Engineer: The site on this ester cyclase from Halobacteria mixes hydrophobic side chains with acidic ones and a glycine-rich loop. A binder has to cover the greasy parts without leaving charges and backbone groups stripped of water and unpaired. Ours is a nanobody, numbered sequentially along its chain rather than by an antibody scheme.

The target sequence is: MAQATPSKHKQVIERYLEAFNEQDVDALPELVTEDVLVQGLIGADGDVNGIEEYGEWWTETLSGIPDAHIELEDYFESGEKVAARWTFTGTQENDLFDIPATNRSFEITGLAIFRMEDEKIAEKRYQQDDLGMLQQLGIVEEH

The starting nanobody is: DVQLVESGGGLVQPGGSLRLSCAASESKVEGVMMAWYRQGPGEQRELVAVILNNDETNYADSVKGRFTISRDNAKNMVYLLMSNLRPEDTAVYYCNRFYREPWGQGTQVTVSS

Co-folded model of the target and the binder:
């Protein structure tokens, strides 16, 4: 019995998450468009525009959270749009942006809508429990 | 020399109110995690209030219920509405992106004794 092959979009999304988990920033040109738009990123000064800026965000994030891991929980696609839900875990072992290392761990969930273009990610709009992450890291107070 | 300028501080009586303003000139406040901090004499700068990119807010216990952070995206402004002020609220107040250098000059709030 033949195993079903994932769609082209799903293969790109899975490889994209694997690259993040492996800290493989050099894989980005194969996975995202040169002019990729990413909205909603913690630590960013608004929208992230283009592969160079996005790669810098990956580098800074993965430096602060060397064990960062994204586990895909749900996946849906229609045409050139993808919806994905994930669990994001990590330990802030080093300075992250201007936040001194806390050496605390977090586990949060997130969801994104991706727009695909020519078998690459062209846009990612996401929501993530960033307040929960900051609370788990002890950076902001619980209420 | 900084992209964010704080204003609205002053001398106020205990129990009084002030609204601090944070004007952004070179970057948007919309969709960005913004915060107010304060630093009293001889003290470390402490976080007072934060507004997340999705407009959720969080406050230090010492000011919860008395202070409100907000933003006006059309005017590119962040505000801190302070009410029922106490002498221990006396400090220089700073607005910034969450935990980012550099810091501006701040605005002095003095609650009279």
């Amino acid at each position: 019995m033949a195993q079903a092959t994932p769609s082209k979009h799903k293969q790109v999304i899975e490889r994209y998450l694997e690259a993040f988990n492996e800290q493989d920033v050099d894989a980005l040109p194969e996975l995202v468009t040169e002019d990729v738009l990413v909205q909603g990123l913690i630590g960013a000064d608004g929208d992230v525009n283009g592969i160079e800026e996005y790669g810098e965000w990956w580098t800074e994030t993965l430096s602060g959270i060397p064990d960062a891991h994204i586990e895909l929980e749900d996946y849906f696609e229609s045409g050139e749009k993808v919806a994905a839900r994930w669990t994001f875990t990590g330990t802030q072992e080093n300075d992250l942006f201007d936040i001194p290392a806390t050496n605390r761990s977090f586990e949060i969930t997130g969801l994104a809508i991706f727009r695909m273009e020519d078998e690459k990610i062209a846009e990612k709009r996401y929501q993530q429990d960033d307040l929960g992450m900051l609370q788990q890291l002890g950076i902001v107070e619980e209420h | 020399d900084v992209q964010l300028v704080e204003s609205g501080g002053g001398l106020v009586q205990p129990g009084g109110s002030l609204r601090l303003s944070c004007a952004a000139s070179e970057s948007k406040v919309e969709g960005v995690m913004m915060a107010w901090y304060r630093q009293g004499p001889g003290e470390q700068r402490e976080l007072v209030a934060v507004i997340l990119n999705n407009d959720e807010t969080n406050y230090a216990d010492s000011v919860k219920g008395r202070f409100t952070i907000s933003r006006d995206n059309a005017k590119n402004m962040v505000y801190l509405l302070m009410s029922n002020l106490r002498p221990e609220d006396t400090a220089v107040y700073y607005c910034n992106r969450f935990y980012r250098e550099p810091w501006g000059q701040g605005t002095q709030v003095t609650v009279s004794s």

Analyst: All the structures and outcomes here are computed predictions rather than measurements, so real binding may differ. Each variant is compared with the parent sequence, meaning the best design up to that point.

Engineer: What does R100->H do in the nanobody's CDR3?

Analyst: It is predicted to impair binding. R100 forms a salt bridge with target E60, hydrogen-bonds to the backbone of target G43 and rests against target F97. Histidine is shorter and mostly neutral, so it probably cannot do the same work. That is an inference, because the variant has no reliable modelled placement.

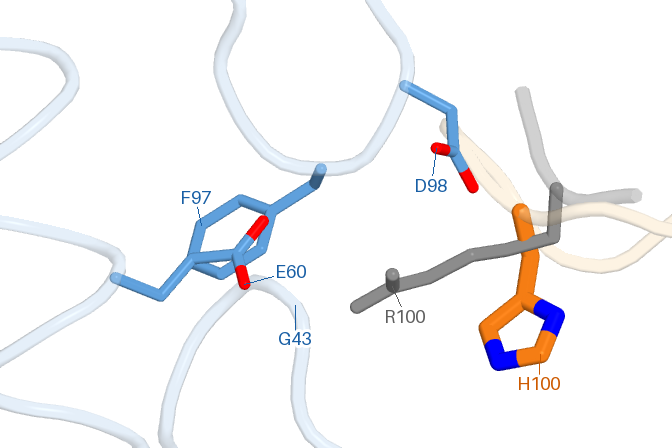
R100->H, with the old side chain in gray, the new one in orange, and target G43, E60, F97 and D98 in blue. Only one of the repeated predictions is pictured each time, with dashes for its possible hydrogen bonds; the description keeps to bonds found in a majority of the models.

Engineer: And next door, E101->Y?

Analyst: That variant is predicted to bind more weakly, so E101 stays. The glutamate has a backbone hydrogen bond with target D98, which does not obviously explain a side-chain preference. The tyrosine variant's position on the target is too uncertain to settle the matter.

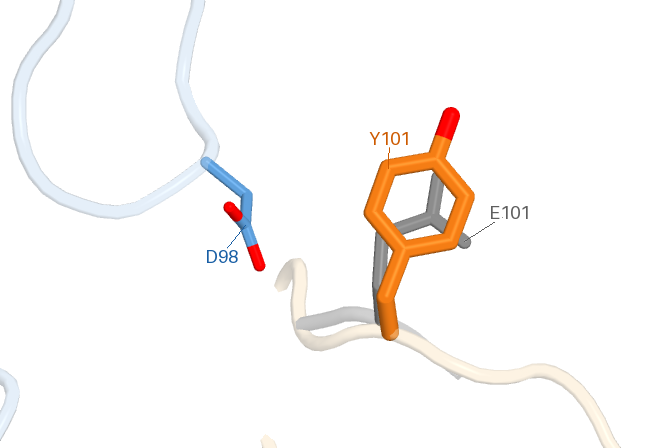
E101->Y laid onto the parent's pose, beside target D98.

Engineer: What about G31->H in CDR1?

Analyst: The modelled interaction gets stronger, and this becomes the parent sequence. Glycine has no consistent contact with the target, whereas histidine hydrogen-bonds to target D47. Elsewhere, binder M33 loses contact with target L134, and binder E101 loses its backbone bond with target D98. Giving an acidic group a polar partner plausibly outweighs those losses.

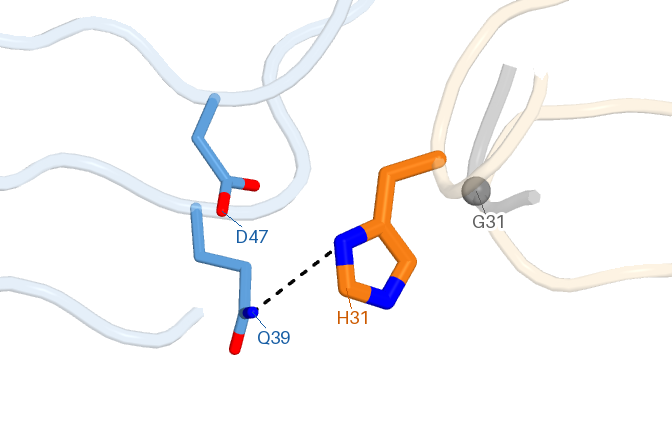
G31->H, shown with target Q39 and D47.

Engineer: With H31 in place, how does R100->F fare?

Analyst: It is predicted to bind far worse. In this parent, R100 still bonds to the backbone of target G43, although its salt bridge is with target D98. No dependable pose emerges for the variant, but a phenyl ring offers neither a charge nor a hydrogen-bond donor, which may be the problem.

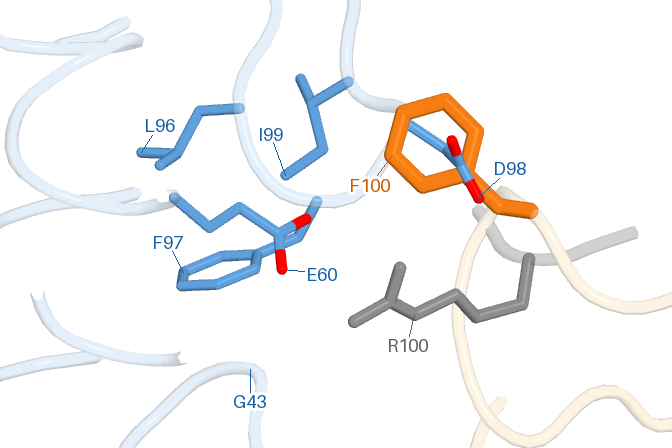
R100->F superimposed on the parent's pose, among target G43, E60, L96, F97, D98 and I99.

Engineer: What happens with Y99->V in CDR3?

Analyst: The substitution is predicted to weaken binding and is not kept. Binder Y99 lies against target I99 and I139, while valine touches target G43 and F97 instead. A short, branched side chain seems unable to reach the same hydrophobic surface.

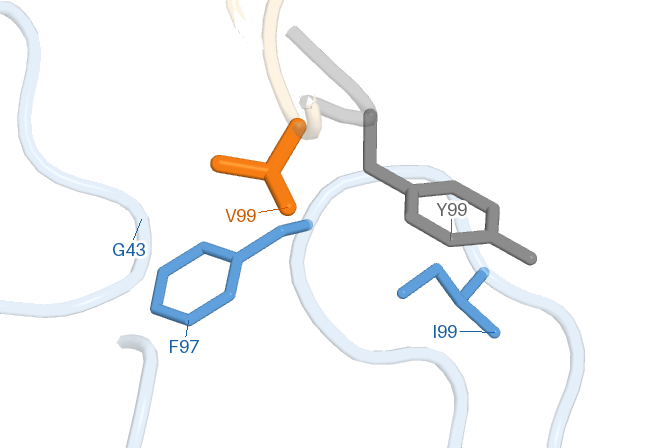
Y99->V with target G43, F97 and I99, the old binder laid onto the new pose.

Engineer: And F98->I, in the same loop?

Analyst: The modelled interaction gets much weaker. Binder F98 sits in a hydrophobic patch formed by target I99, L134, I139 and V140. Isoleucine is also greasy, but it may lack the breadth to cover that patch as a flat ring does. Its own contacts cannot be read, since the complex is not predicted with confidence.

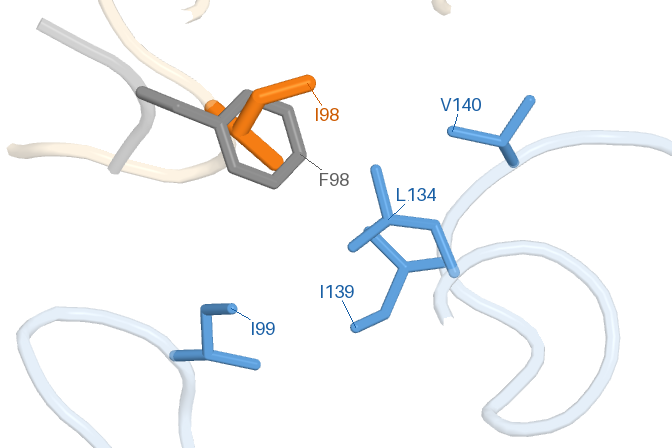
F98->I, shown with target I99, L134, I139 and V140.

Engineer: What does R100->D give?

Analyst: It is predicted to impair binding severely, and the variant has no trustworthy placement. Arginine's salt bridge to target D98 and its bond to the target G43 backbone suit a positive hydrogen-bond donor. Aspartate would put a negative charge near target D98 and E60, where repulsion is likely.

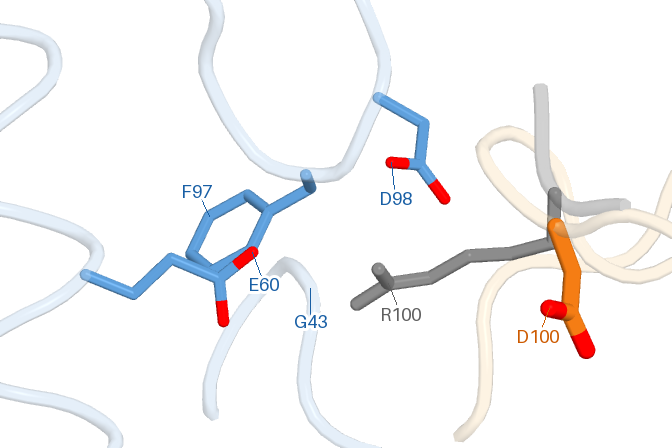
R100->D overlaid on the parent's pose, with target G43, E60, F97 and D98.

Engineer: How about R100->N?

Analyst: This variant is predicted to bind much more weakly, again without a settled pose. Asparagine can donate hydrogen bonds, but it is short and cannot form the salt bridge to target D98. Taken with histidine, phenylalanine and aspartate, it suggests that the position needs arginine's reach, its charge, or both. R100 stays.

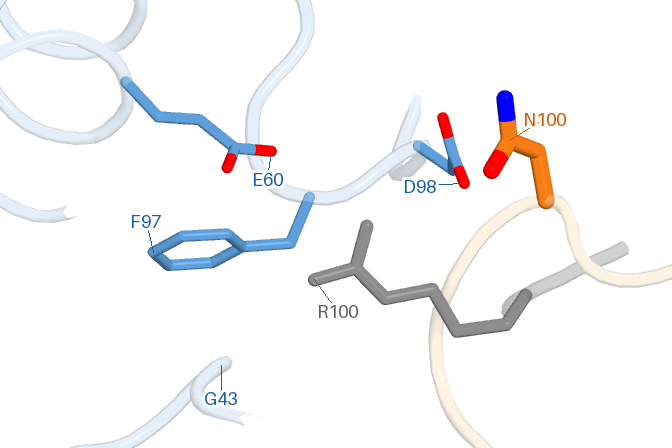
R100->N placed on the parent's pose, near target G43, E60, F97 and D98.

Engineer: Back in CDR1, what is the effect of V32->S?

Analyst: It is predicted to improve binding and is carried forward. Valine presses against target D45, whereas serine only grazes target A44, D45 and G46. Binder Y99 also gains contact with target D98. A small polar residue may be an easier neighbour for an acidic loop than a hydrophobic one, though serine shows no new bond here.

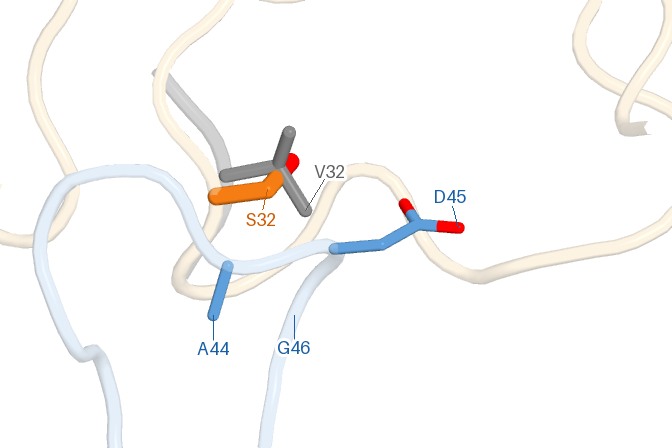
V32->S beside target A44, D45 and G46.

Engineer: What if H31->G restores the glycine now?

Analyst: The variant is predicted to bind worse, so H31 remains. The hydrogen bond to target D47 disappears, leaving glycine in faint contact with target A44 and G46. Other contacts shift: binder L52 reaches target L134, binder N53 bonds to the target L41 backbone, and binder Y99 trades target D98 for I139. These apparently do not compensate, and histidine is now favored over glycine in two backgrounds.

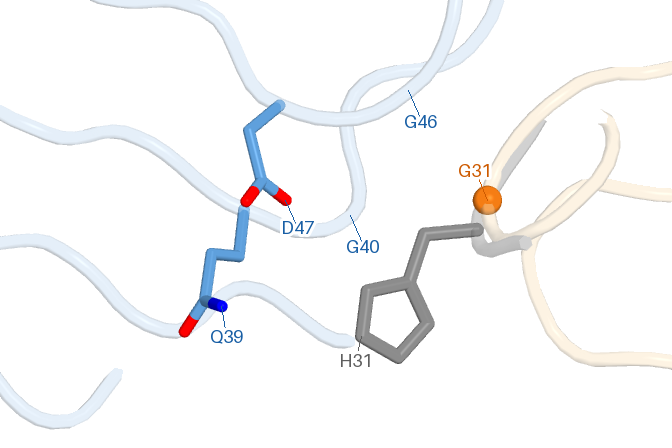
H31->G, shown with target Q39, G40, G46 and D47.

Engineer: How does M33->D, also in CDR1, turn out?

Analyst: It is predicted to strengthen binding, giving a new parent sequence. Methionine leans on target I42 and L134, while aspartate merely brushes target L41, I42 and G43. Binder L52 picks up target L134, and binder Y99 exchanges packing against target D98 for a hydrogen bond between their backbones.

There are costs too. Binder N58 loses its bond to target H143, binder F98 loses contact with target I99, and binder E56 comes near the like-charged target D129. Aspartate's own contacts do not explain the gain, which may come from how the surrounding loops settle.

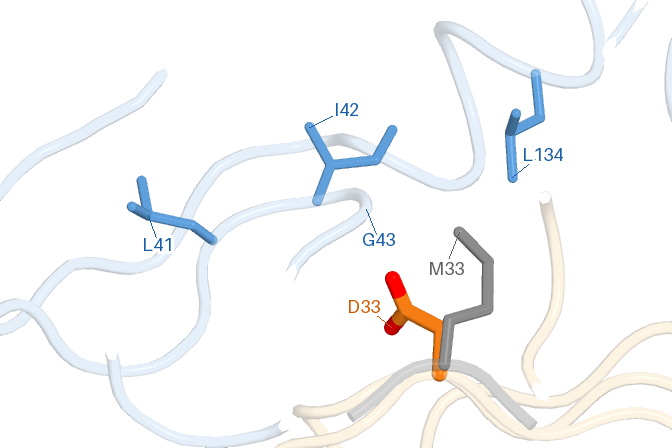
M33->D with target L41, I42, G43 and L134.

Engineer: What about N53->S in CDR2?

Analyst: The modelled interaction gets weaker, and N53 is retained. Asparagine fits against target G40, which the shorter serine hardly reaches. Glycine leaves the target backbone accessible, and the longer side chain probably covers it better.

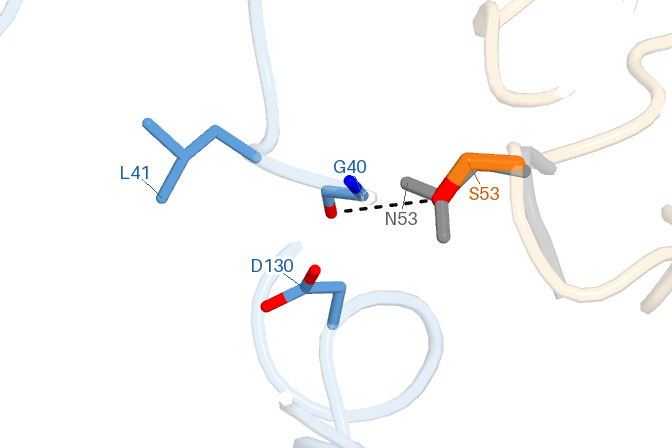
N53->S near target G40, L41 and D130.

Engineer: And H31->Y?

Analyst: It is predicted to weaken binding greatly. Both rings contact target Q39 and G46, but tyrosine only rests against target D47, where histidine makes a hydrogen bond. The backbone bond between binder Y99 and target D98 is lost as well. Tyrosine has a donor of its own, so the likely issue is its larger size and where that donor sits. H31 stays.

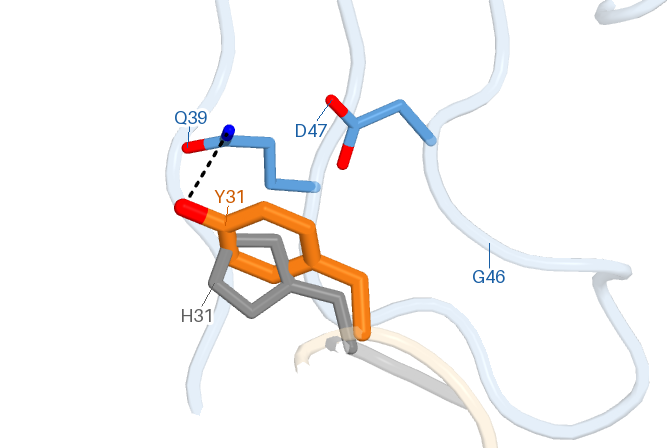
H31->Y alongside target Q39, G46 and D47.

Engineer: What does Y99->M do?

Analyst: This variant is predicted to bind more tightly and becomes the parent sequence. Methionine keeps tyrosine's contacts with target I42, F97 and I99, along with the backbone bond to target D98, while giving up target G43 and L134. Binder D33 gains contact with target I42 and binder E56 is no longer close to target D129, though binder R97 loses its salt bridge with target D45.

A ring is evidently optional here. Considering the earlier valine variant, I infer that a long, adaptable hydrophobic side chain suits this spot, although the two substitutions have different parents.

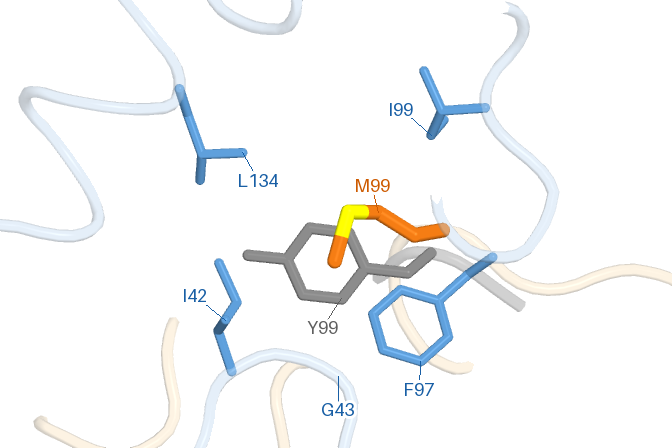
Y99->M among target I42, G43, F97, I99 and L134.

Engineer: How does R97->Y in CDR3 compare with that parent?

Analyst: It is predicted to bind far worse and is dropped. Both side chains touch target D45, and this parent has no salt bridge there to lose, so the direct contact explains little. However, binder H31 loses target G46, and binder D33 loses both target I42 and a hydrogen bond to the target G43 backbone, while approaching the acidic target D130. Tyrosine may disturb the seating of CDR1, at a cost that new contacts from binder N53 to target G40 and binder M99 to target L96 do not repay.

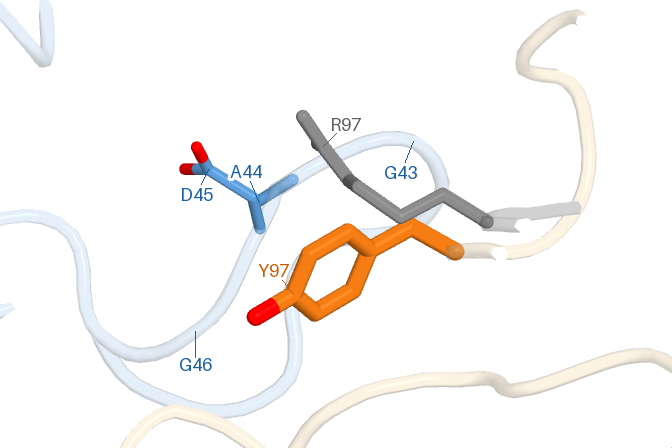
R97->Y beside target G43, A44, D45 and G46.

Engineer: What happens when D33->M puts methionine back?

Analyst: The modelled interaction gets much weaker, so D33 is kept. Methionine retains target I42 and adds target L134, but it lacks the bond that aspartate now makes to the target G43 backbone. Binder L52 shifts from target L134 to D130, binder E56 again nears target D129, and binder E101 stops packing against target D98. A short polar side chain seems to suit this stretch of backbone better than extra hydrophobic bulk.

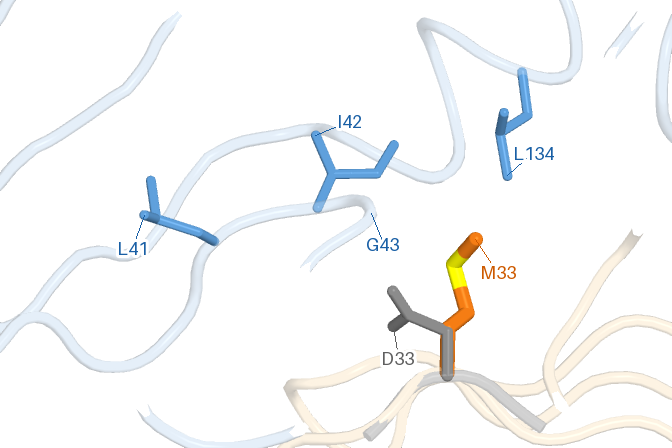
D33->M, shown with target L41, I42, G43 and L134.

Engineer: And S27->K in CDR1?

Analyst: Predicted binding is essentially unchanged, and the parent keeps S27. Either residue only skims target D45. Binder R97 regains its salt bridge with that aspartate, while binder D33 loses contact with target I42. An extra positive charge at the fringe brings no clear benefit, even on this acidic target.

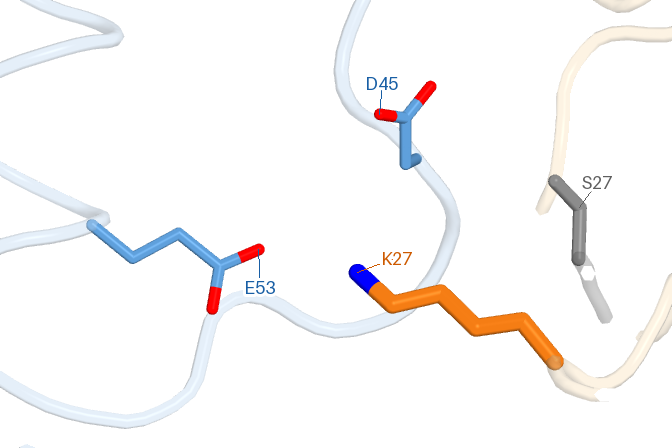
S27->K with target D45 and E53.

Engineer: What is the result of F98->Y?

Analyst: It is predicted to impair binding sharply. Phenylalanine contacts target L134, I139 and V140, and tyrosine keeps only L134. The salt bridge between binder R97 and target D45 returns, without rescuing the variant. The added hydroxyl is probably too bulky or too polar for the patch. Together with the isoleucine result, this points to a need for phenylalanine's particular shape and nonpolar character.

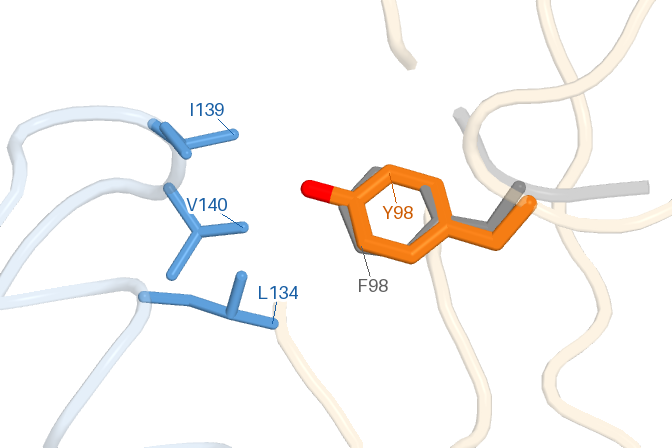
F98->Y next to target L134, I139 and V140.

Engineer: Which design comes out best overall?

Analyst: The one carrying G31->H/V32->S/M33->D/Y99->M. It is predicted to bind far better than the starting nanobody, and its interface is modelled with confidence.

Its sequence is: DVQLVESGGGLVQPGGSLRLSCAASESKVEHSDMAWYRQGPGEQRELVAVILNNDETNYADSVKGRFTISRDNAKNMVYLLMSNLRPEDTAVYYCNRFMREPWGQGTQVTVSS

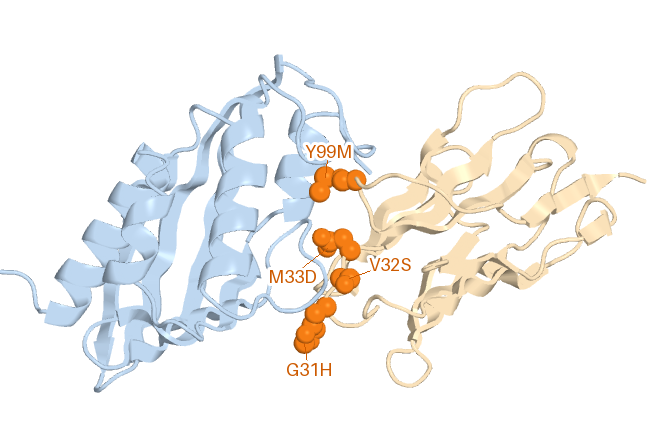
The whole final complex, with the target in pale blue, the binder in pale orange, and side chains that differ from the start as orange spheres.

Engineer: So what does this target want from a binder?

Analyst: The predictions favor a polar CDR1 against the target's glycine-rich loop. In the final model, binder H31 hydrogen-bonds to target Q39 and D47, while the small S32 and D33 bond to the backbone of target G46 and G43, respectively.

In CDR3, they favor phenylalanine at 98 against target L134, I139 and V140, and a long, flexible hydrophobic residue at 99 against target I42, F97 and I99. Arginine is preferred at 100, where it reaches the target G43 backbone and an acidic partner, and it outperforms tyrosine at 97. In CDR2, asparagine is preferred to serine at 53. Binder L52, N58, D61 and K64 contact the target's C-terminal stretch, but no variant tests their importance.

The changes to avoid, on these predictions, are shortening or neutralizing R100, reshaping F98 or adding a hydroxyl to it, and placing valine at 99, tyrosine at 97, methionine at 33, or glycine or tyrosine at 31. Hydrophobic side chains are favored where they fit the target's greasy patches, and well-placed hydrogen-bonding groups where it presents backbone and acids.